User: The target is a PTS EIIB type-3 domain-containing protein from Photobacterium: MSIFFDRHLNDEIDDRKIISIVCGGGLTSSMLAQRMQKFIDESELPYYVMYSGIPSLEDADFLSLYADKIEVVYISPQVHHNYTLAKECMAPFNIPVFKIDGKVFGTMDYRVVVSDALACISQRNKEAE

The starting design is a 63-residue minibinder: NEKMKIFRKKFLEESKNVKTEEEAIKVMQRIYKEIVDYDDDYSELFIMVEKLLKKLMKKLKNQ

The predicted pose of the binder on its target:
């Protein structure tokens, strides 16, 4: 039900990095994030899938709590028109932002989103070497 | 507008006899696919479907 974000996730996240799903408050995005997390856990990958609202990207508390752990942001189709804002918000932290394809989102193809996230993270790690 | 009316009607018709959350999700997925095939500018239609799904899920939890 949170429009912005959950302030109390850091104990659950522990030492994992974050794949962030950002939306306009819909149930579909939270279900997608849950399925991504289940698949990640079953694959023994060290990532937390976070769900938050688009306004969270401008929120000082959200950024203070989570920005240093976030590897990549995906925005849902409902907020694709906020893509430029999301990129501007994430640029100071060098966090890439991508739009989730409408067909991928509509079918809740969580494996495709996880695969894309892992490829992005792998490329970022190579460039940081 | 006219595409909003079309897809609202489709969602309501397909969800009339839905009894479980899993069935509701399947209706949502079919409608999202039809929307994407119908229009490249689908953000507002997706927003509408999310609102309808939320109402449907609330109804199912009250049963």
């Amino acid at each position: 039900m949170s429009i912005f974000f959950d302030r109390h996730l850091n104990d659950e996240i522990d030492d994992r990095k974050i794949i962030s799903i950002v939306c306009g408050g819909g149930l579909t995005s939270s279900m997608l994030a849950q399925r991504m997390q289940k698949f990640i856990d079953e694959s023994e990958l060290p990532y937390y899938v976070m769900y938050s609202g688009i306004p969270s990207l401008e929120d000082a508390d959200f950024l203070s709590l989570y920005a240093d752990k976030i590897e990549v942001v995906y925005i849902s189709p409902q907020v694709h028109h906020n893509y430029t804002l999301a990129k501007e918000c994430m640029a100071p932290f060098n966090i890439p932002v991508f739009k989730i394809d409408g067909k991928v989102f509509g079918t809740m193809d969580y494996r495709v989103v996880v695969s894309d996230a892992l490829a992005c993270i792998s490329q970022r790690n190579k460039e940081a070497e | 507008n006219e595409k909003m009316k079309i897809f609202r009607k489709k969602f309501l018709e397909e969800s009339k006899n839905v009894k479980t959350e899993e069935e509701a999700i399947k209706v949502m997925q079919r409608i999202y696919k039809e929307i994407v095939d119908y229009d490249d500018d689908y953000s507002e239609l997706f927003i509408m479907v999310e609102k309808l799904l939320k109402k449907l899920m609330k109804k199912l939890k009250n049963q």

What is the site like?

Advisor: On the target, Leu27, Thr28, Met31 and Arg35 lie in one helical stretch and Gly102, Lys103, Phe105, Gly106 and Thr107 in another, with Gly26, Pro77, Gln78 and Met108 in loops. All structures and binding outcomes here are computed predictions, not measurements. The starting design has no reliable placement on the target. Each round mutates the template, meaning the best design so far.

User: What does Y32F/K54E do?

Advisor: It scores above the start and becomes the template. The binder now settles in place, with its Phe32, in helix 2, against target Gly106 and Thr107, while its Glu54, in helix 3, makes no lasting contact. A nonpolar ring may suit the exposed backbone at a glycine, but neither mutation is tested alone.

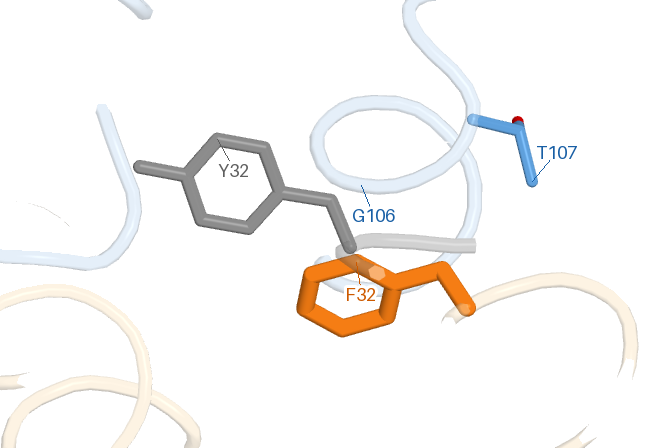
Y32F near target Gly106 and Thr107, with the old binder laid onto the new pose (old side chain gray, new orange, target residues blue). These views use one predicted model apiece and draw its polar contacts as dashes; the description keeps to bonds found in a majority of the models.

User: And E21M/M28N?

Advisor: This is expected to be a far weaker binder. In the template's helix 2, Glu21 rests on target Leu27, and Met28 on target Thr28 and Gly106. The variant cannot be placed with confidence, perhaps because short, polar asparagine cannot fill methionine's space.

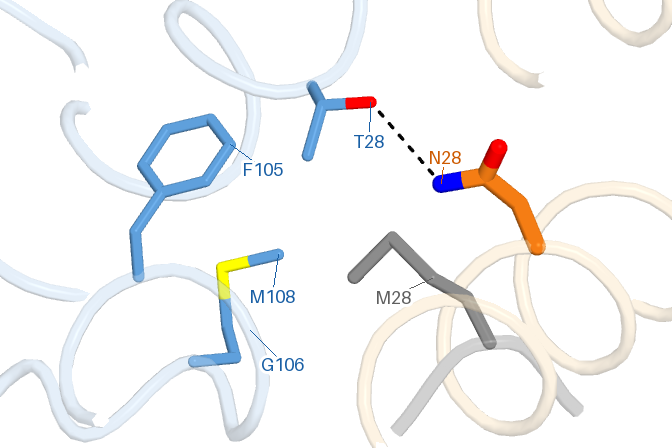
M28N with target Thr28, Phe105, Gly106 and Met108.

User: What about F32V/K33Q?

Advisor: It scores far below the template. Binder Phe32 and Lys33 both lean on target Thr107 beforehand, and no dependable pose remains afterward. Valine may be too small to stand in for the ring, though losing the lysine could also matter.

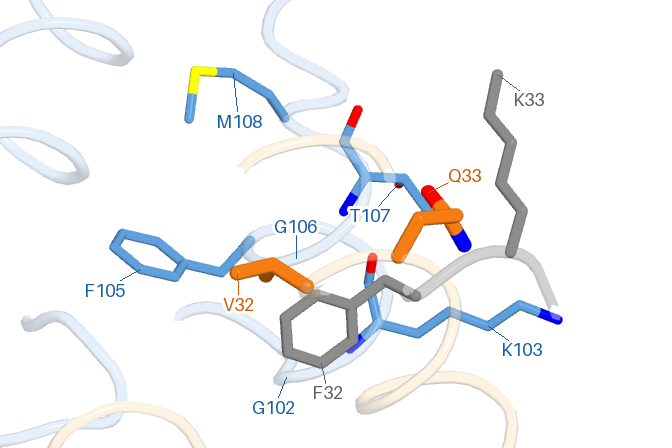
F32V/K33Q laid onto the earlier design's pose, near target Lys103, Gly106 and Thr107.

User: How does I25W/E50D fare?

Advisor: It is expected to be a much stronger binder, and both mutations carry forward. Binder Trp25, in helix 2, meets the same target residues as isoleucine did, Leu27, Thr28, Met31 and Met108, plausibly covering this largely greasy patch more fully. In helix 3, binder Asp50 keeps glutamate's hydrogen bonds to target Thr28 and the backbone of Leu27 and Thr28, and adds one to Gln78. Binder Ser43 also gains a bond to that glutamine's backbone. The credit cannot be split between the mutations.

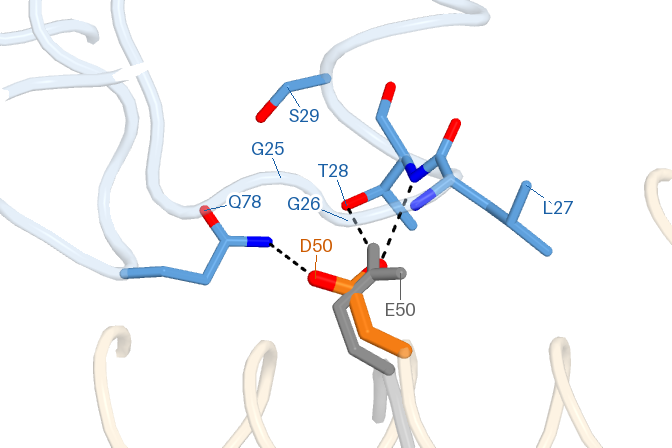
E50D with target Gly26, Leu27, Thr28 and Gln78.

User: What happens with W25E/F32Y/V36T/I47L?

Advisor: The variant falls far below the template. Binder Glu25 forms a salt bridge with target Arg35 but lets go of Leu27 and Thr28, and binder Gln29 loses its hydrogen bond to that arginine. The binder's Tyr32 and Leu47 keep their predecessors' contacts, and its position 36 stays off the target, so lost tryptophan packing is the likeliest cause.

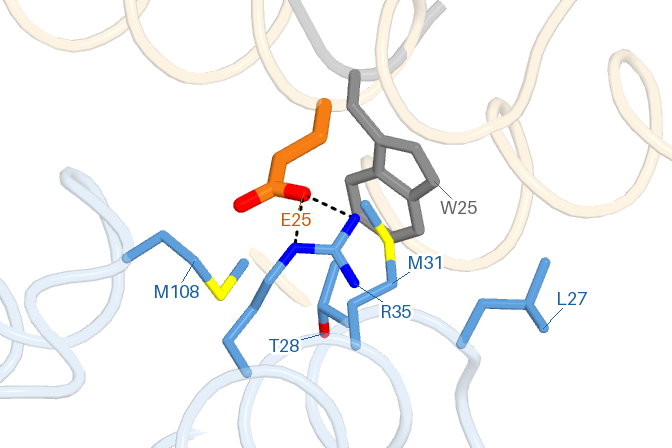
W25E with target Leu27, Thr28, Met31, Arg35 and Met108.

User: And S43L/V49T?

Advisor: A much weaker binder is expected, with no settled pose. In the template, Ser43 hydrogen-bonds to the backbone of target Pro77 and Gln78, which a leucine side chain cannot do. Binder Val49 only grazes target Thr28, making the serine the more probable loss.

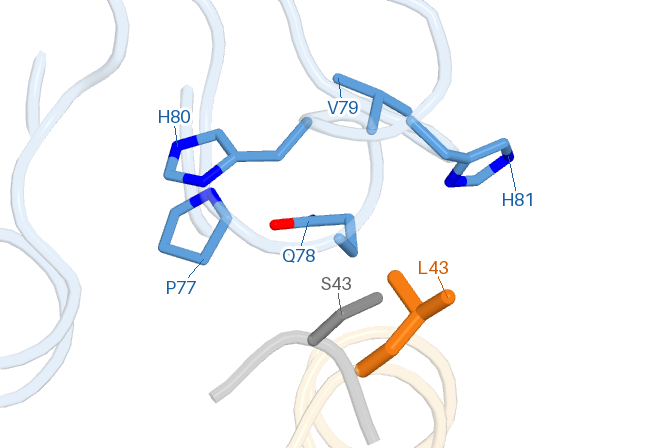
S43L beside target Pro77 through His81.

User: What does E22D/M57F give?

Advisor: It scores about level with the template, which stays. Binder position 22 gives up a faint contact with target Arg35, and binder Phe57, in helix 3, lies on target Leu27 as methionine did. Either hydrophobic side chain seems to serve there.

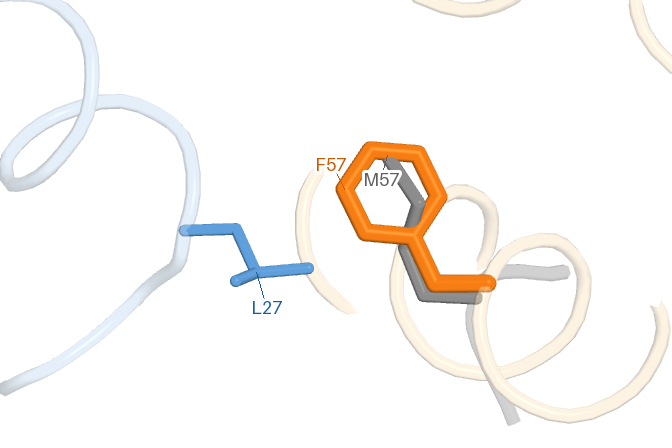
M57F beside target Leu27.

User: How about W25V/S43P/I47K/L53F?

Advisor: This round scores far below the template. Binder Val25 loses target Leu27, Thr28 and Met108, while binder Pro43 lacks serine's hydrogen bonds. The binder's Lys47 still touches target Gln78, and its Phe53 now presses on target Thr28 and Met31, apparently without making up for those losses.

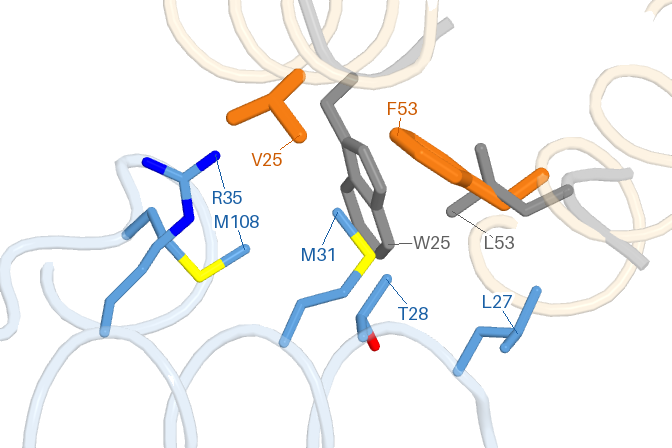
W25V/L53F with target Leu27, Thr28, Met31, Arg35 and Met108.

User: And I31L/M57F?

Advisor: Predicted binding is essentially unchanged, so neither mutation is kept from this round. Binder position 31 has no stable target contact with either side chain, and binder Phe57 again takes methionine's place on target Leu27.

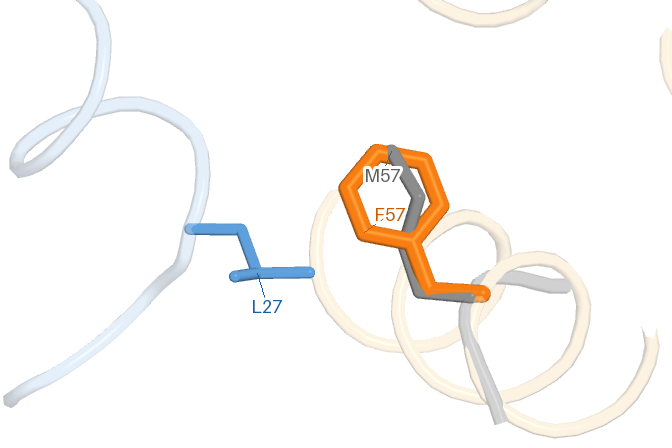
M57F with target Leu27.

User: What comes of E2K/E22D/I31L/D40P?

Advisor: It is expected to be a stronger binder and becomes the template. None of the new residues holds a contact with the target, so direct contacts do not explain the gain. Elsewhere, binder Gln29 moves its hydrogen bond from target Arg35 to the Gly106 backbone, binder Val36 reaches target Lys103, and binder Glu54 leaves target Leu27. Pro40 might stiffen the binder loop it sits in, but that is conjecture.

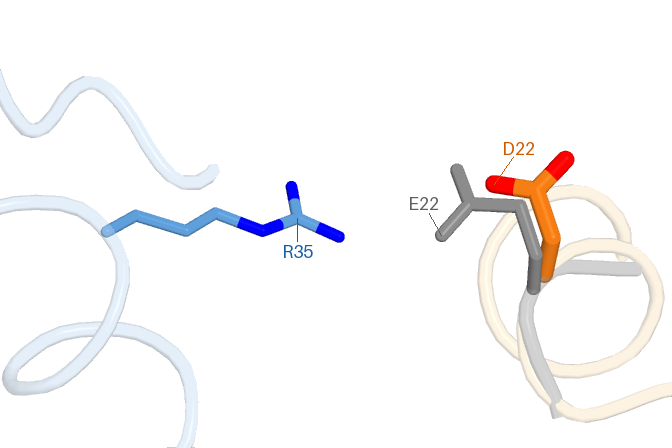
E22D with target Arg35.

User: What about Q29H/F46W?

Advisor: It scores far below the template, although most contacts survive. Binder His29 keeps the bond to target Gly106 but trades Thr107 for Met108. Binder Trp46, in helix 3, retains phenylalanine's contacts with target Pro77, Gln78, Phe105 and Gly106, and adds Thr28. The larger ring may crowd this spot, but the contacts give no clear answer.

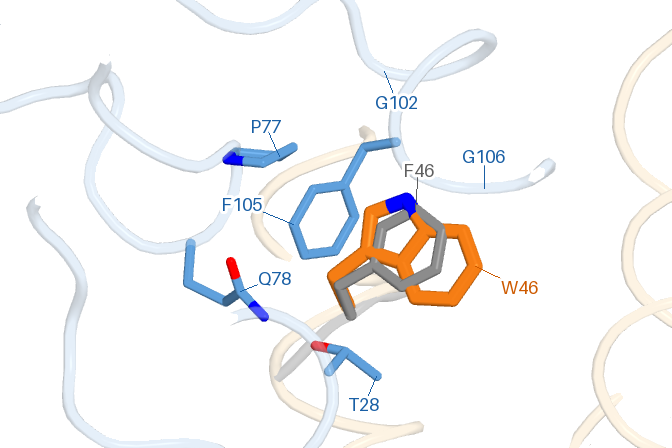
F46W among target Thr28, Pro77, Gln78, Phe105 and Gly106.

User: And Y42F/F46L/D50Q/L53I?

Advisor: This should be a far weaker binder, by prediction, and it finds no reliable placement. The template's Tyr42 sits on target Gly102, and its Leu53 brushes target Leu27 and Thr28. The heavier losses are probably the binder's Phe46 ring and Asp50 carboxylate, whose charge suits backbone amides at the start of a target helix.

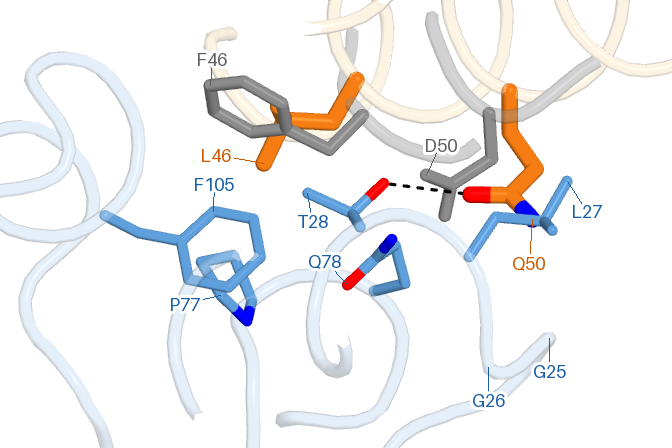
F46L/D50Q with target Gly26, Leu27, Thr28, Pro77, Gln78 and Phe105.

User: How does F32Y/F46Y do?

Advisor: It lands far below the template. Just two added hydroxyls, on rings that both meet target Gly106, leave the pose uncertain. Binder Tyr32 keeps its contacts in an earlier round, so suspicion falls more on binder Tyr46, where a polar group may be buried without a partner.

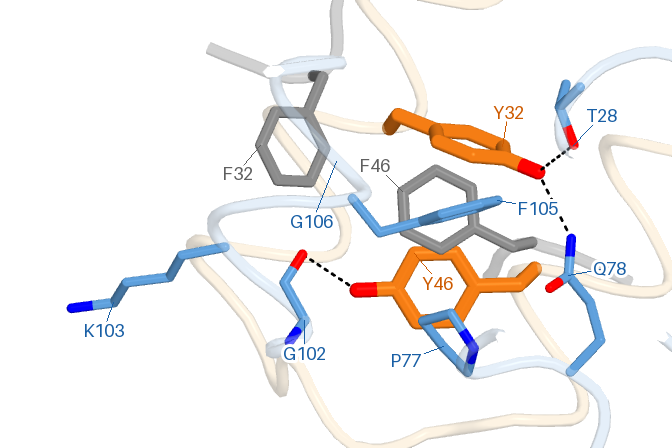
F32Y/F46Y with target Pro77, Gln78, Lys103, Phe105 and Gly106.

User: What does F46D/M57W do?

Advisor: The variant is expected to be a much weaker binder and has no trustworthy pose. Binder Asp46 would put a small, charged group where a ring lay against target Pro77 and Phe105. That seems costly, though the bulk of binder Trp57 near target Leu27 may contribute.

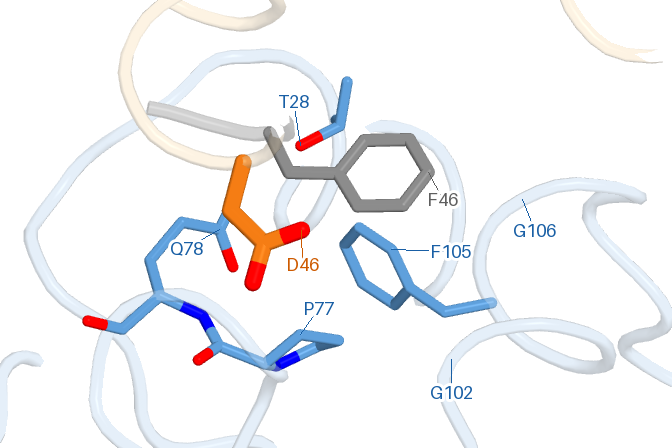
F46D laid onto the earlier design's pose, near target Pro77, Gln78, Phe105 and Gly106.

User: And W25I/F32M/V49F/L53F?

Advisor: It scores far below the template, with its placement unresolved. The binder loses well-packed rings at positions 25 and 32 and gains rings at 49 and 53, which previously only skim the target around Thr28. Where the aromatic bulk sits appears to matter.

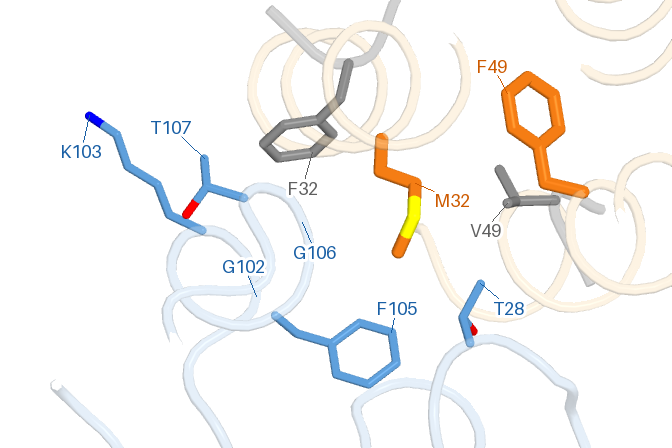
F32M/V49F with target Thr28, Lys103, Gly106 and Thr107.

User: What about W25V/Y42D?

Advisor: A weaker binder is expected. Of tryptophan's target partners, binder Val25 keeps only Met108, and binder Asp42 loses tyrosine's contact with target Gly102. The binder's Glu21 and Asp22 gain salt bridges to target Arg35, which seem not to repay the lost packing.

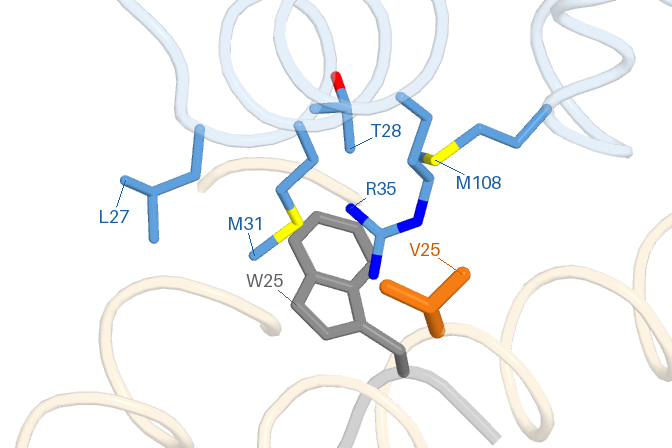
W25V with target Leu27, Thr28, Met31, Arg35 and Met108.

User: Which design is best overall?

Advisor: The one carrying E2K/E22D/I25W/I31L/Y32F/D40P/E50D/K54E, which scores far above the start and has a confidently predicted interface: NKKMKIFRKKFLEESKNVKTEDEAWKVMQRLFKEIVDYDPDYSELFIMVDKLLEKLMKKLKNQ

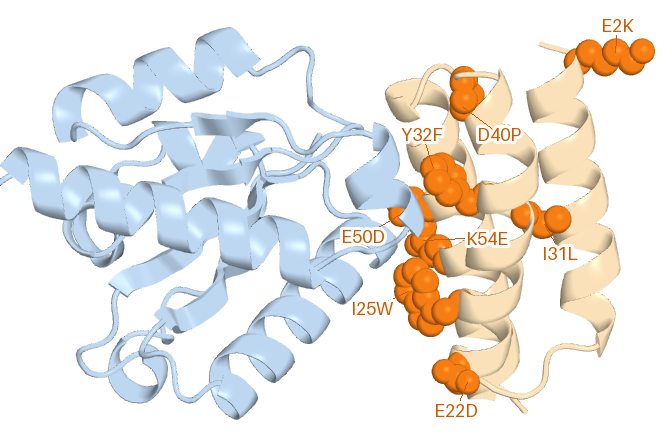
The whole final complex, with the target pale blue, the binder pale orange and side chains that differ from the start as orange spheres.

User: So what does this target want from a binder?

Advisor: The predictions favor aromatic packing and backbone hydrogen bonds from two helices, though mutations come in groups, so individual roles are inferred. In binder helix 2, that means a large Trp25 over target Leu27, Thr28, Met31 and Met108, with binder Gln29 bonding to target Gly106 and binder Phe32 lying against it. In helix 3, it means a small, polar Ser43 at the target's Pro77 and Gln78 backbone, an unsubstituted Phe46 ring against target Pro77 and Phe105, and a short, acidic Asp50 at target Leu27, Thr28 and Gln78. Binder position 57 accepts methionine or phenylalanine.

They disfavor designs that shrink the binder's rings at 25 or 32, change the size or polarity of its Phe46, replace its Ser43, neutralize its Asp50, or trade hydrophobic packing for salt bridges to target Arg35.